Substitutions in a minibinder against a Nitrosocosmicus universal stress protein

The binder covers a surface built from helices and the loops beside them, where nonpolar side chains lie among polar and charged ones. This surface belongs to a universal stress protein family protein from Nitrosocosmicus, and the sequence shown may be just one domain of it.

Target sequence: MDLRVILVPYDSSYFSENALEYAVYLAKVIFLGDPKKRIIKVIMLHVIQEIPLTKTLLGKMKINRKNKNLSLNEHADSIYQETKTLMQKDMDEKKKTYKSIDGIKIESRILYGDPANQIIDYSNSYRVDLIVMGSNGLQGLAKFKGLGSVSRKVSEAVSRPMTIIR

Starting design, 90 residues: MSKSEKEKKEYQEEKLKQTEELQELIQKRSNGGPARQMMAMARIGLFIAQNFELDEEEKEELIEDYSDLFEDFAEQYGEEITEKLKKLFE

The two are predicted to dock like this:
Amino acid sequence: MDLRVILVPYDSSYFSENALEYAVYLAKVIFLGDPKKRIIKVIMLHVIQEIPLTKTLLGKMKINRKNKNLSLNEHADSIYQETKTLMQKDMDEKKKTYKSIDGIKIESRILYGDPANQIIDYSNSYRVDLIVMGSNGLQGLAKFKGLGSVSRKVSEAVSRPMTIIR
Amino acid sequence: MSKSEKEKKEYQEEKLKQTEELQELIQKRSNGGPARQMMAMARIGLFIAQNFELDEEEKEELIEDYSDLFEDFAEQYGEEITEKLKKLFE
Repeated sequence: MDLRVILVPYDSSYFSENALEYAVYLAKVIFLGDPKKRIIKVIMLHVIQEIPLTKTLLGKMKINRKNKNLSLNEHADSIYQETKTLMQKDMDEKKKTYKSIDGIKIESRILYGDPANQIIDYSNSYRVDLIVMGSNGLQGLAKFKGLGSVSRKVSEAVSRPMTIIR
Repeated sequence: MSKSEKEKKEYQEEKLKQTEELQELIQKRSNGGPARQMMAMARIGLFIAQNFELDEEEKEELIEDYSDLFEDFAEQYGEEITEKLKKLFE
């Protein structure tokens, strides 16, 4: 199989930064070994988790919206948009640190939803050749070894090759 | 100040203290991007607690949603955050 697209789930944690560094290194090695010198795409994917609003709370919000002002959805959307802006800024800064590497194109994407599901769906939709992912989203608490929930769910369900980085 | 107003003030002061404790817990347990996401979730939970009166079923559903969302922060860590949120909704 021709490896052209590497997906890196990214949240600026220690683990996701290690995964990105590995993916860039791997892409560099593949590019240098390719007699055709084809560009390798590395996609940084961040998923903003949303709180599922229950139908009961949504019902109250619909009634309040009839007459006025900032609703729960609008307030939550404002917070999510702030989070997106800050995360996009972080990813843009990180991309600059790899700007000088020939043969590699680093892109970033921000999605909303369940991280595991979004990573799986994105990998299938964009024909991702390899997922490079950190073992934990929260700096693996030293007391509890093993895979974090997101990396475990992705590894159990994804049909694409995957590498987990500690 | 009437008795009812005193009880409301004490309730609001306790909720403020619980809010500050939750924010401190999140800051202690997070670094970088994960802290930002957890703070966003906590801010939404606080907004709900301050602006809506939930019955017991609604509180249980919301806490279950938060517990599911925090699953990615190691099970123990998510439990601590969820317990603090439960206190905010009481």

The starting binder meets the target mainly through its second and third helices and the loop joining them. Every structure here is a model, and every statement about binding is a prediction drawn from a modeled interface rather than a measurement. Each variant makes a substitution in the working design, the best binder up to that point, and is compared with it.

Variant 1. What F52Y does to predicted binding, relative to the starting design, is improve it. Binder Phe52 sits in the loop between the two helices, against the target's Met61 and Leu72. Tyrosine keeps those contacts and also reaches target Lys60, probably because it preserves the ring while adding a polar tip suited to the edge of a nonpolar patch. Elsewhere, binder Gln37 and Tyr66 gain packing, while Asp72 loses a hydrogen bond and Tyr77 a contact. F52Y enters the working design.

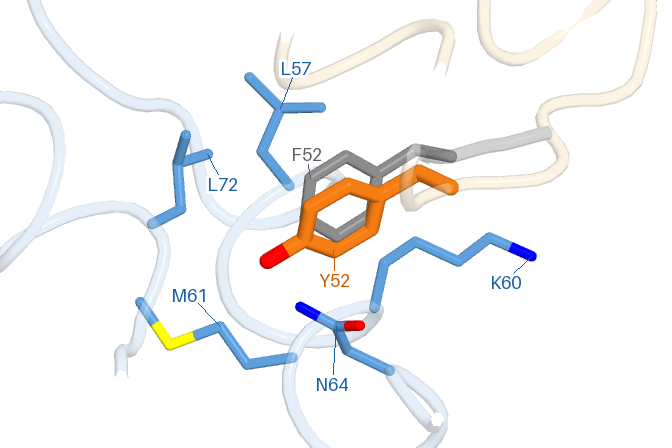
F52Y, with the old side chain in gray, the new one in orange, and target residues Leu57, Lys60, Met61, Asn64 and Leu72 in blue. Throughout, dashed lines are the polar contacts of just the one model drawn; the text goes by what most predictions agree on, which may be fewer bonds.

Variant 2. Note on L62V: predicted binding goes up. Leu62, in the binder's third helix, rests on target Leu57. Valine holds that contact and adds target Thr56. A shorter side chain that branches near the backbone may let the helix settle more snugly here. The working design now carries F52Y/L62V.

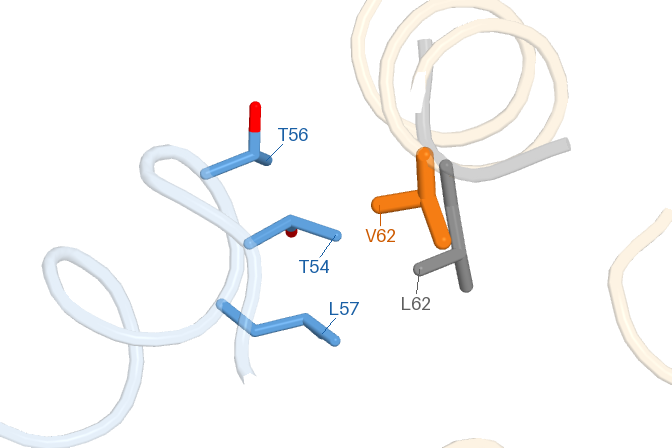
L62V beside target Thr54, Thr56 and Leu57.

Variant 3. The annotation for G32S is affinity-reducing, as a prediction. Gly32, in the loop before the binder's second helix, only grazes target Asp11, Ser12 and Asp90. Serine makes firmer contact with Ser12, so the contacts do not explain the decline. The loop may need a backbone shape that glycine adopts more easily. Gly32 stays.

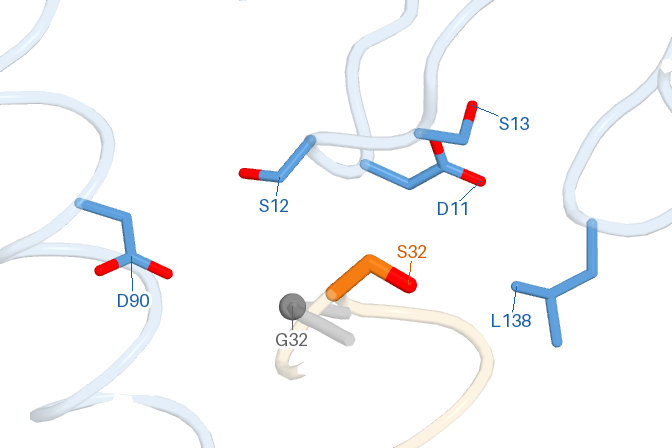
G32S near target Asp11, Ser12, Ser13, Asp90 and Leu138.

Variant 4. Y52W yields a binder predicted to grip the target far less firmly than the working design does. In the current model, binder Tyr52 lies against target Lys60, Met61, Asn64 and Leu72, and forms a hydrogen bond with the Leu72 backbone. Tryptophan picks up target Leu57 but gives up Asn64 and the hydrogen bond. Its larger ring apparently cannot replace a well-placed hydroxyl, and tyrosine is kept.

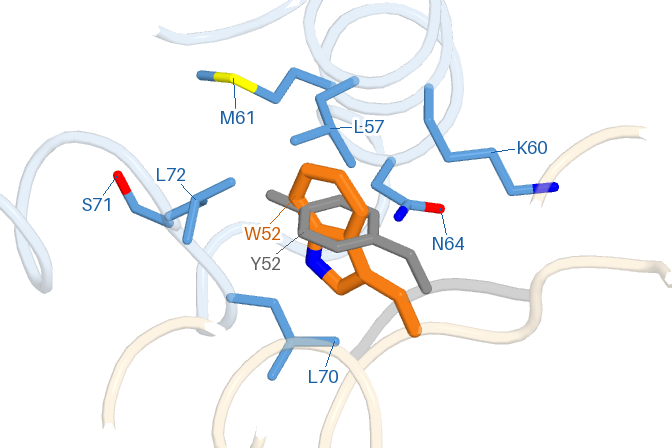
Y52W among target Leu57, Lys60, Met61, Asn64 and Leu72.

Variant 5. One would expect the Y66F variant to bind much more weakly than the working design. Tyr66, in the binder's third helix, lies along the target loop at Ile51, Pro52 and Thr54, with a hydrogen bond to the Pro52 backbone. Phenylalanine, which lacks only the hydroxyl, retains just Ile51. Binder Val62 and Asp65 also lose their contacts with target Thr56 and Thr54, respectively, suggesting that the hydroxyl helps hold this stretch against the helix. Tyr66 remains.

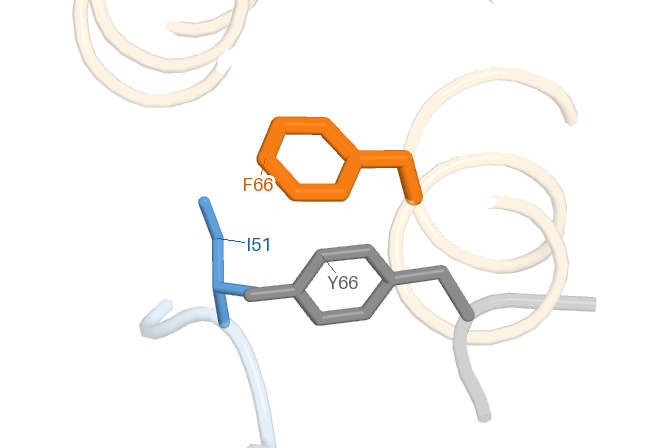
Y66F beside target Ile51, with the old binder laid onto the new pose.

Variant 6. What Y66N does to modeled binding is reduce it. Asparagine at this binder position touches only target Pro52, leaving Ile51 and Thr54 behind, and binder Val62 again loses target Thr56. Although its amide can form hydrogen bonds, it does not reproduce tyrosine's bond to the target backbone, presumably because it is too short. The working design is unchanged.

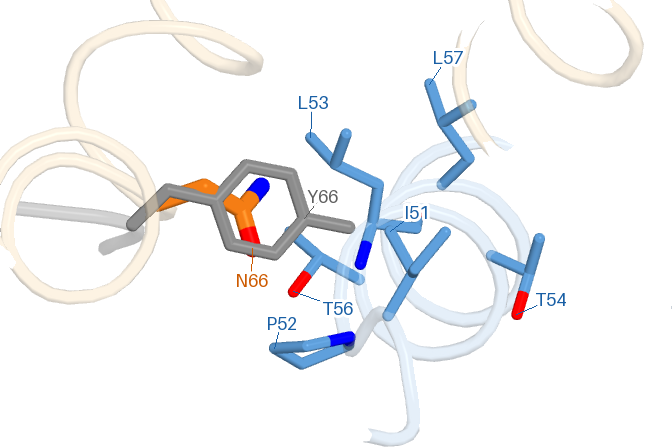
Y66N along target Ile51, Pro52, Leu53, Thr54, Thr56 and Leu57.

Variant 7. Note on D65T: predicted binding goes down sharply. Asp65, in the binder's third helix, leans on target Thr54. Threonine meets target Pro52 and Leu53 instead, and the binder shifts. Its second helix gains some contacts, but binder Ile48 parts from target Leu57 and binder Tyr52 from target Lys60. The cost may lie in this displacement more than in the local swap. Aspartate is retained.

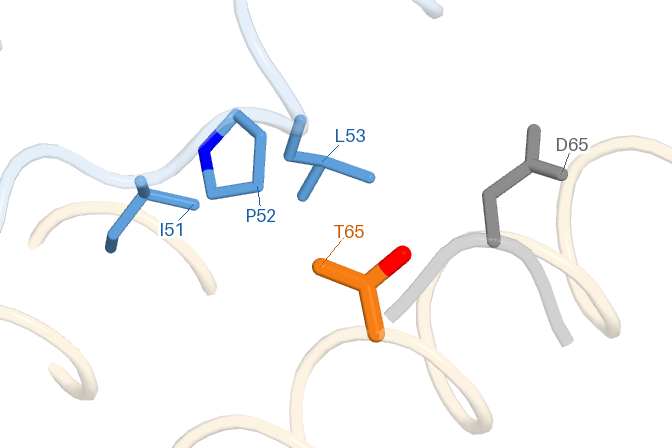
D65T near target Ile51, Pro52 and Leu53, with the old binder overlaid on the new pose.

Variant 8. The predicted annotation for I48M is strongly affinity-reducing. Ile48, in the binder's second helix, nestles against target Leu57 and Leu72. Methionine touches the same residues, and the only contact lost is between binder Tyr52 and target Lys60, which hardly accounts for so large a drop. A compact, branched side chain may fit between these leucines better than a long, flexible one. Ile48 stays.

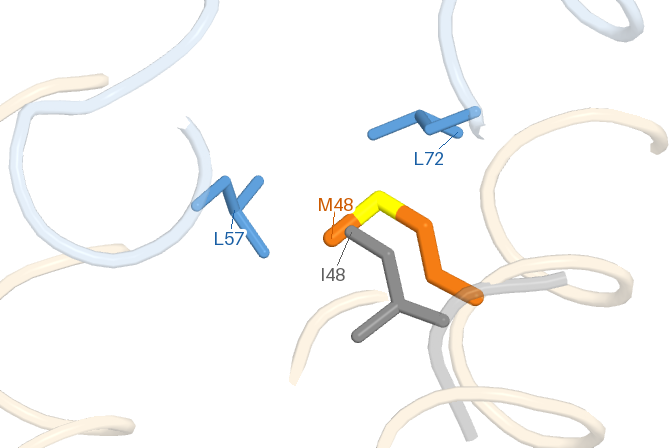
I48M with target Leu57 and Leu72.

Variant 9. Y52S yields a binder expected to hold the target far less firmly. Serine in the binder's connecting loop keeps only target Lys60, losing Met61, Asn64, Leu72 and the backbone hydrogen bond. Binder Tyr66 also loses both its packing and its hydrogen bond at target Pro52. Together with the phenylalanine and tryptophan results, this suggests that the site prefers a hydroxyl carried on a ring of the right reach. Tyr52 is kept.

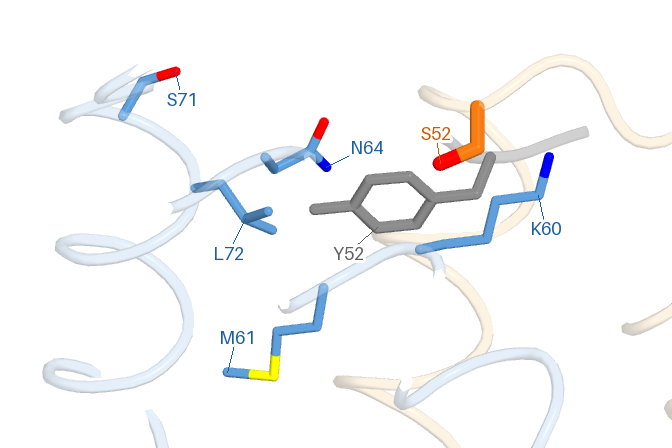
Y52S among target Lys60, Met61, Asn64, Ser71 and Leu72.

Variant 10. One would expect V62P to bind more weakly than the working design. Binder Val62 contacts target Thr56 and Leu57, whereas proline finds no lasting partner. The pose shifts, with binder Ile44 trading target Ile51 for Ile79 and Tyr80, and binder Ile48 losing target Leu57. Proline cannot donate a backbone hydrogen bond and may distort the third helix, so small size alone seems insufficient here. Valine remains.

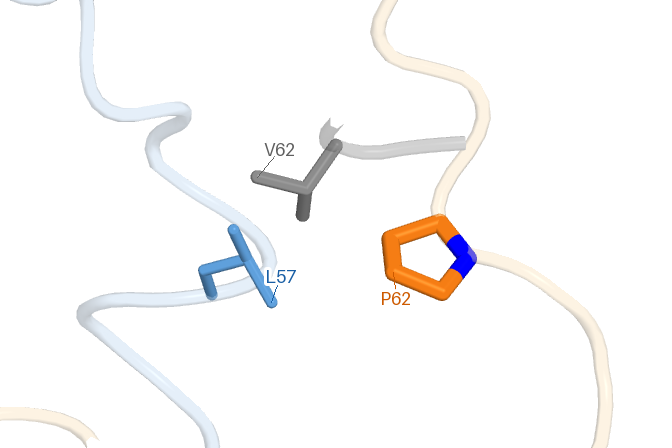
V62P near target Leu57, with the old binder superimposed on the new pose.

Variant 11. What F47H does to predicted binding is essentially nothing. Phe47, in the binder's second helix, lies on target Ser71, Leu72 and His75. Histidine keeps Leu72 and His75, drops Ser71 and forms a hydrogen bond to the target's Leu70 backbone, while binder Asn51 gains one to target Asn69. The new polar contacts plausibly offset the lost packing. With no clear advantage either way, the working design keeps Phe47.

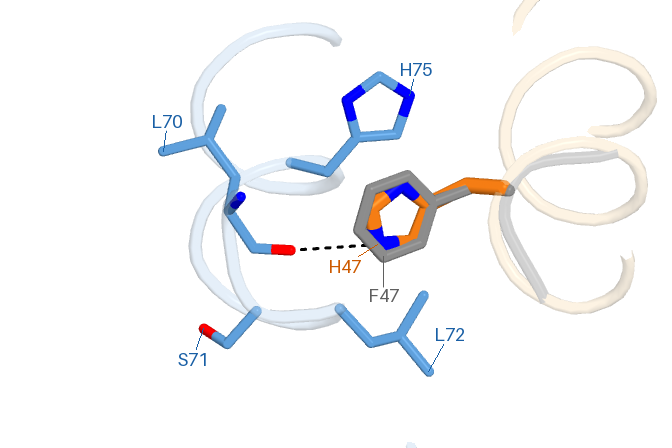
F47H against target Leu70, Ser71, Leu72 and His75.

Variant 12. Note on Y66V: modeled binding goes down. Valine at binder position 66 touches only target Pro52, without the hydrogen bond or the reach to Ile51 and Thr54. Every replacement tried here forfeits that bond, which supports the inference that it matters. The contacts do not explain why phenylalanine fares worse than the smaller valine and asparagine. Tyrosine stays.

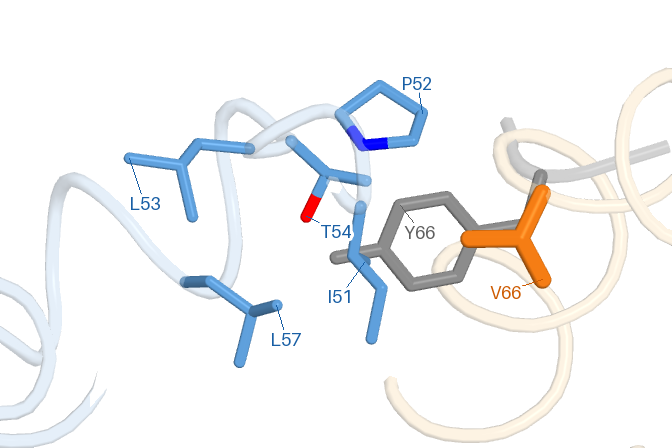
Y66V along target Ile51, Pro52, Leu53, Thr54 and Leu57.

Variant 13. The computed annotation for N51L is strongly affinity-reducing. Asn51, at the end of the binder's second helix, uses its backbone to form a hydrogen bond with target Asn64. Leucine makes no steady contact, and the binder adopts a different pose. Since leucine has the same backbone groups, the effect is probably indirect: asparagine may help shape the turn that presents binder Tyr52. The substitution is not carried forward.

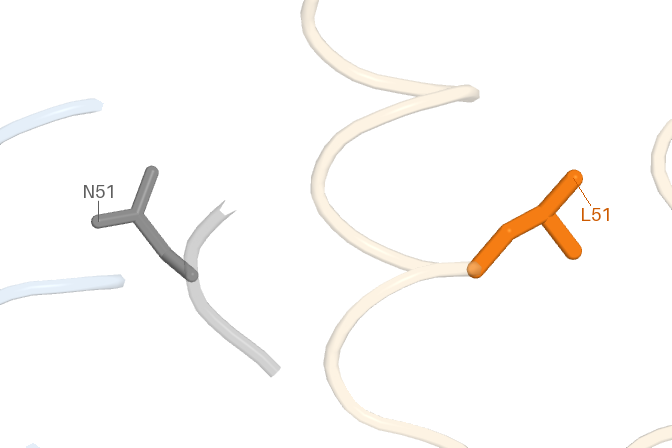
N51L, with the old binder laid onto the new pose and no target residue close enough to be drawn.

Variant 14. F73V yields a binder predicted to grip the target less firmly. Phe73, in the binder's third helix, only brushes target Gln49, and valine has no steady contact at all. Binder Ile44 and Tyr66 actually gain contacts, with target Tyr80 and Leu57 respectively, so the interface offers little explanation. The large ring may help support the binder's own fold. Phe73 is retained.

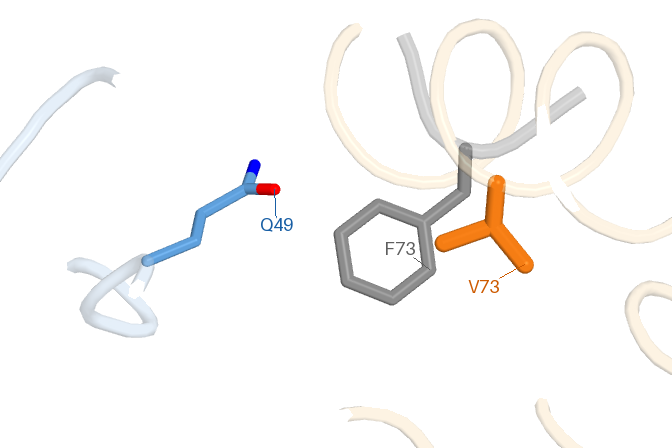
F73V near target Gln49.

Variant 15. One would expect the Y77Q variant to bind far more weakly than the working design. Tyr77, further along the binder's third helix, rests on target Leu138, a contact that glutamine does not maintain. The pose shifts, and despite some new contacts, binder Gly33 loses its backbone hydrogen bond with target Asp11, and binder Phe47 and Ile48 lose target Ser71 and Leu57. An aromatic ring against the leucine may steady this end of the interface. Tyr77 stays.

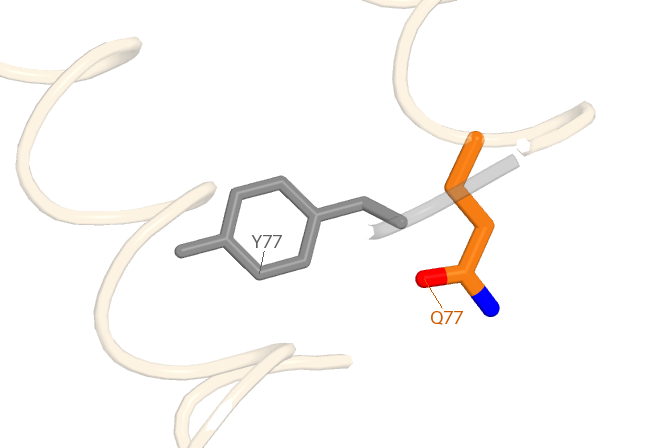
Y77Q, with the old binder overlaid on the new pose and no target residue near enough to be shown.

The best design overall is F52Y/L62V. It is predicted to bind far better than the starting design, and its interface is modeled with confidence.

Final design: MSKSEKEKKEYQEEKLKQTEELQELIQKRSNGGPARQMMAMARIGLFIAQNYELDEEEKEEVIEDYSDLFEDFAEQYGEEITEKLKKLFE

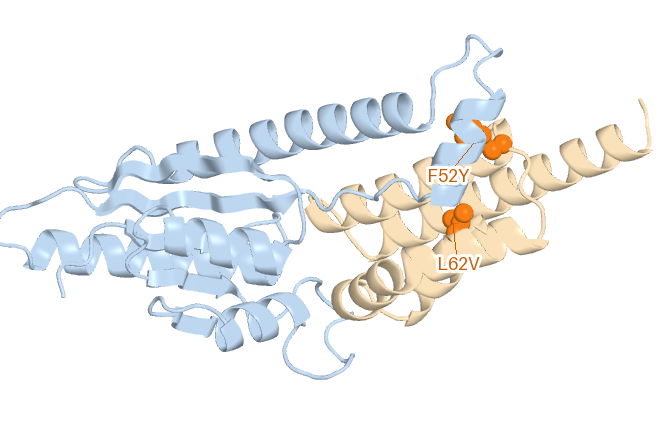
The whole final complex, with the target in pale blue, the binder in pale orange, and the side chains changed by F52Y/L62V as orange spheres.

For this target, the predictions favor a close nonpolar fit flanked by tyrosines that reach the target's backbone. Binder Tyr52 covers target Lys60, Met61 and Asn64 and bonds to the backbone of Leu72, while binder Tyr66 follows target Ile51, Pro52 and Thr54 and bonds to the backbone of Pro52. Between them, branched side chains are preferred: binder Ile48 against target Leu57 and Leu72, and binder Val62 against target Thr56 and Leu57. Binder position 47 accepts either phenylalanine or histidine over target Leu72 and His75, and position 77 favors tyrosine over glutamine beside target Leu138.

Around this core, the final model has salt bridges from binder Arg36, Arg43, Glu58, Asp72 and Glu75 to target Asp90, Glu82, Lys60, Lys153 and Arg152, respectively, although no variant tests them directly.

The predictions argue against shrinking any of those tyrosines, enlarging Tyr52, removing the hydroxyl at binder position 52 or 66, and placing methionine at 48 or proline at 62. They also favor keeping binder Gly32, Asn51, Asp65 and Phe73, whose direct contacts are modest but which may help set the binder's shape and seating.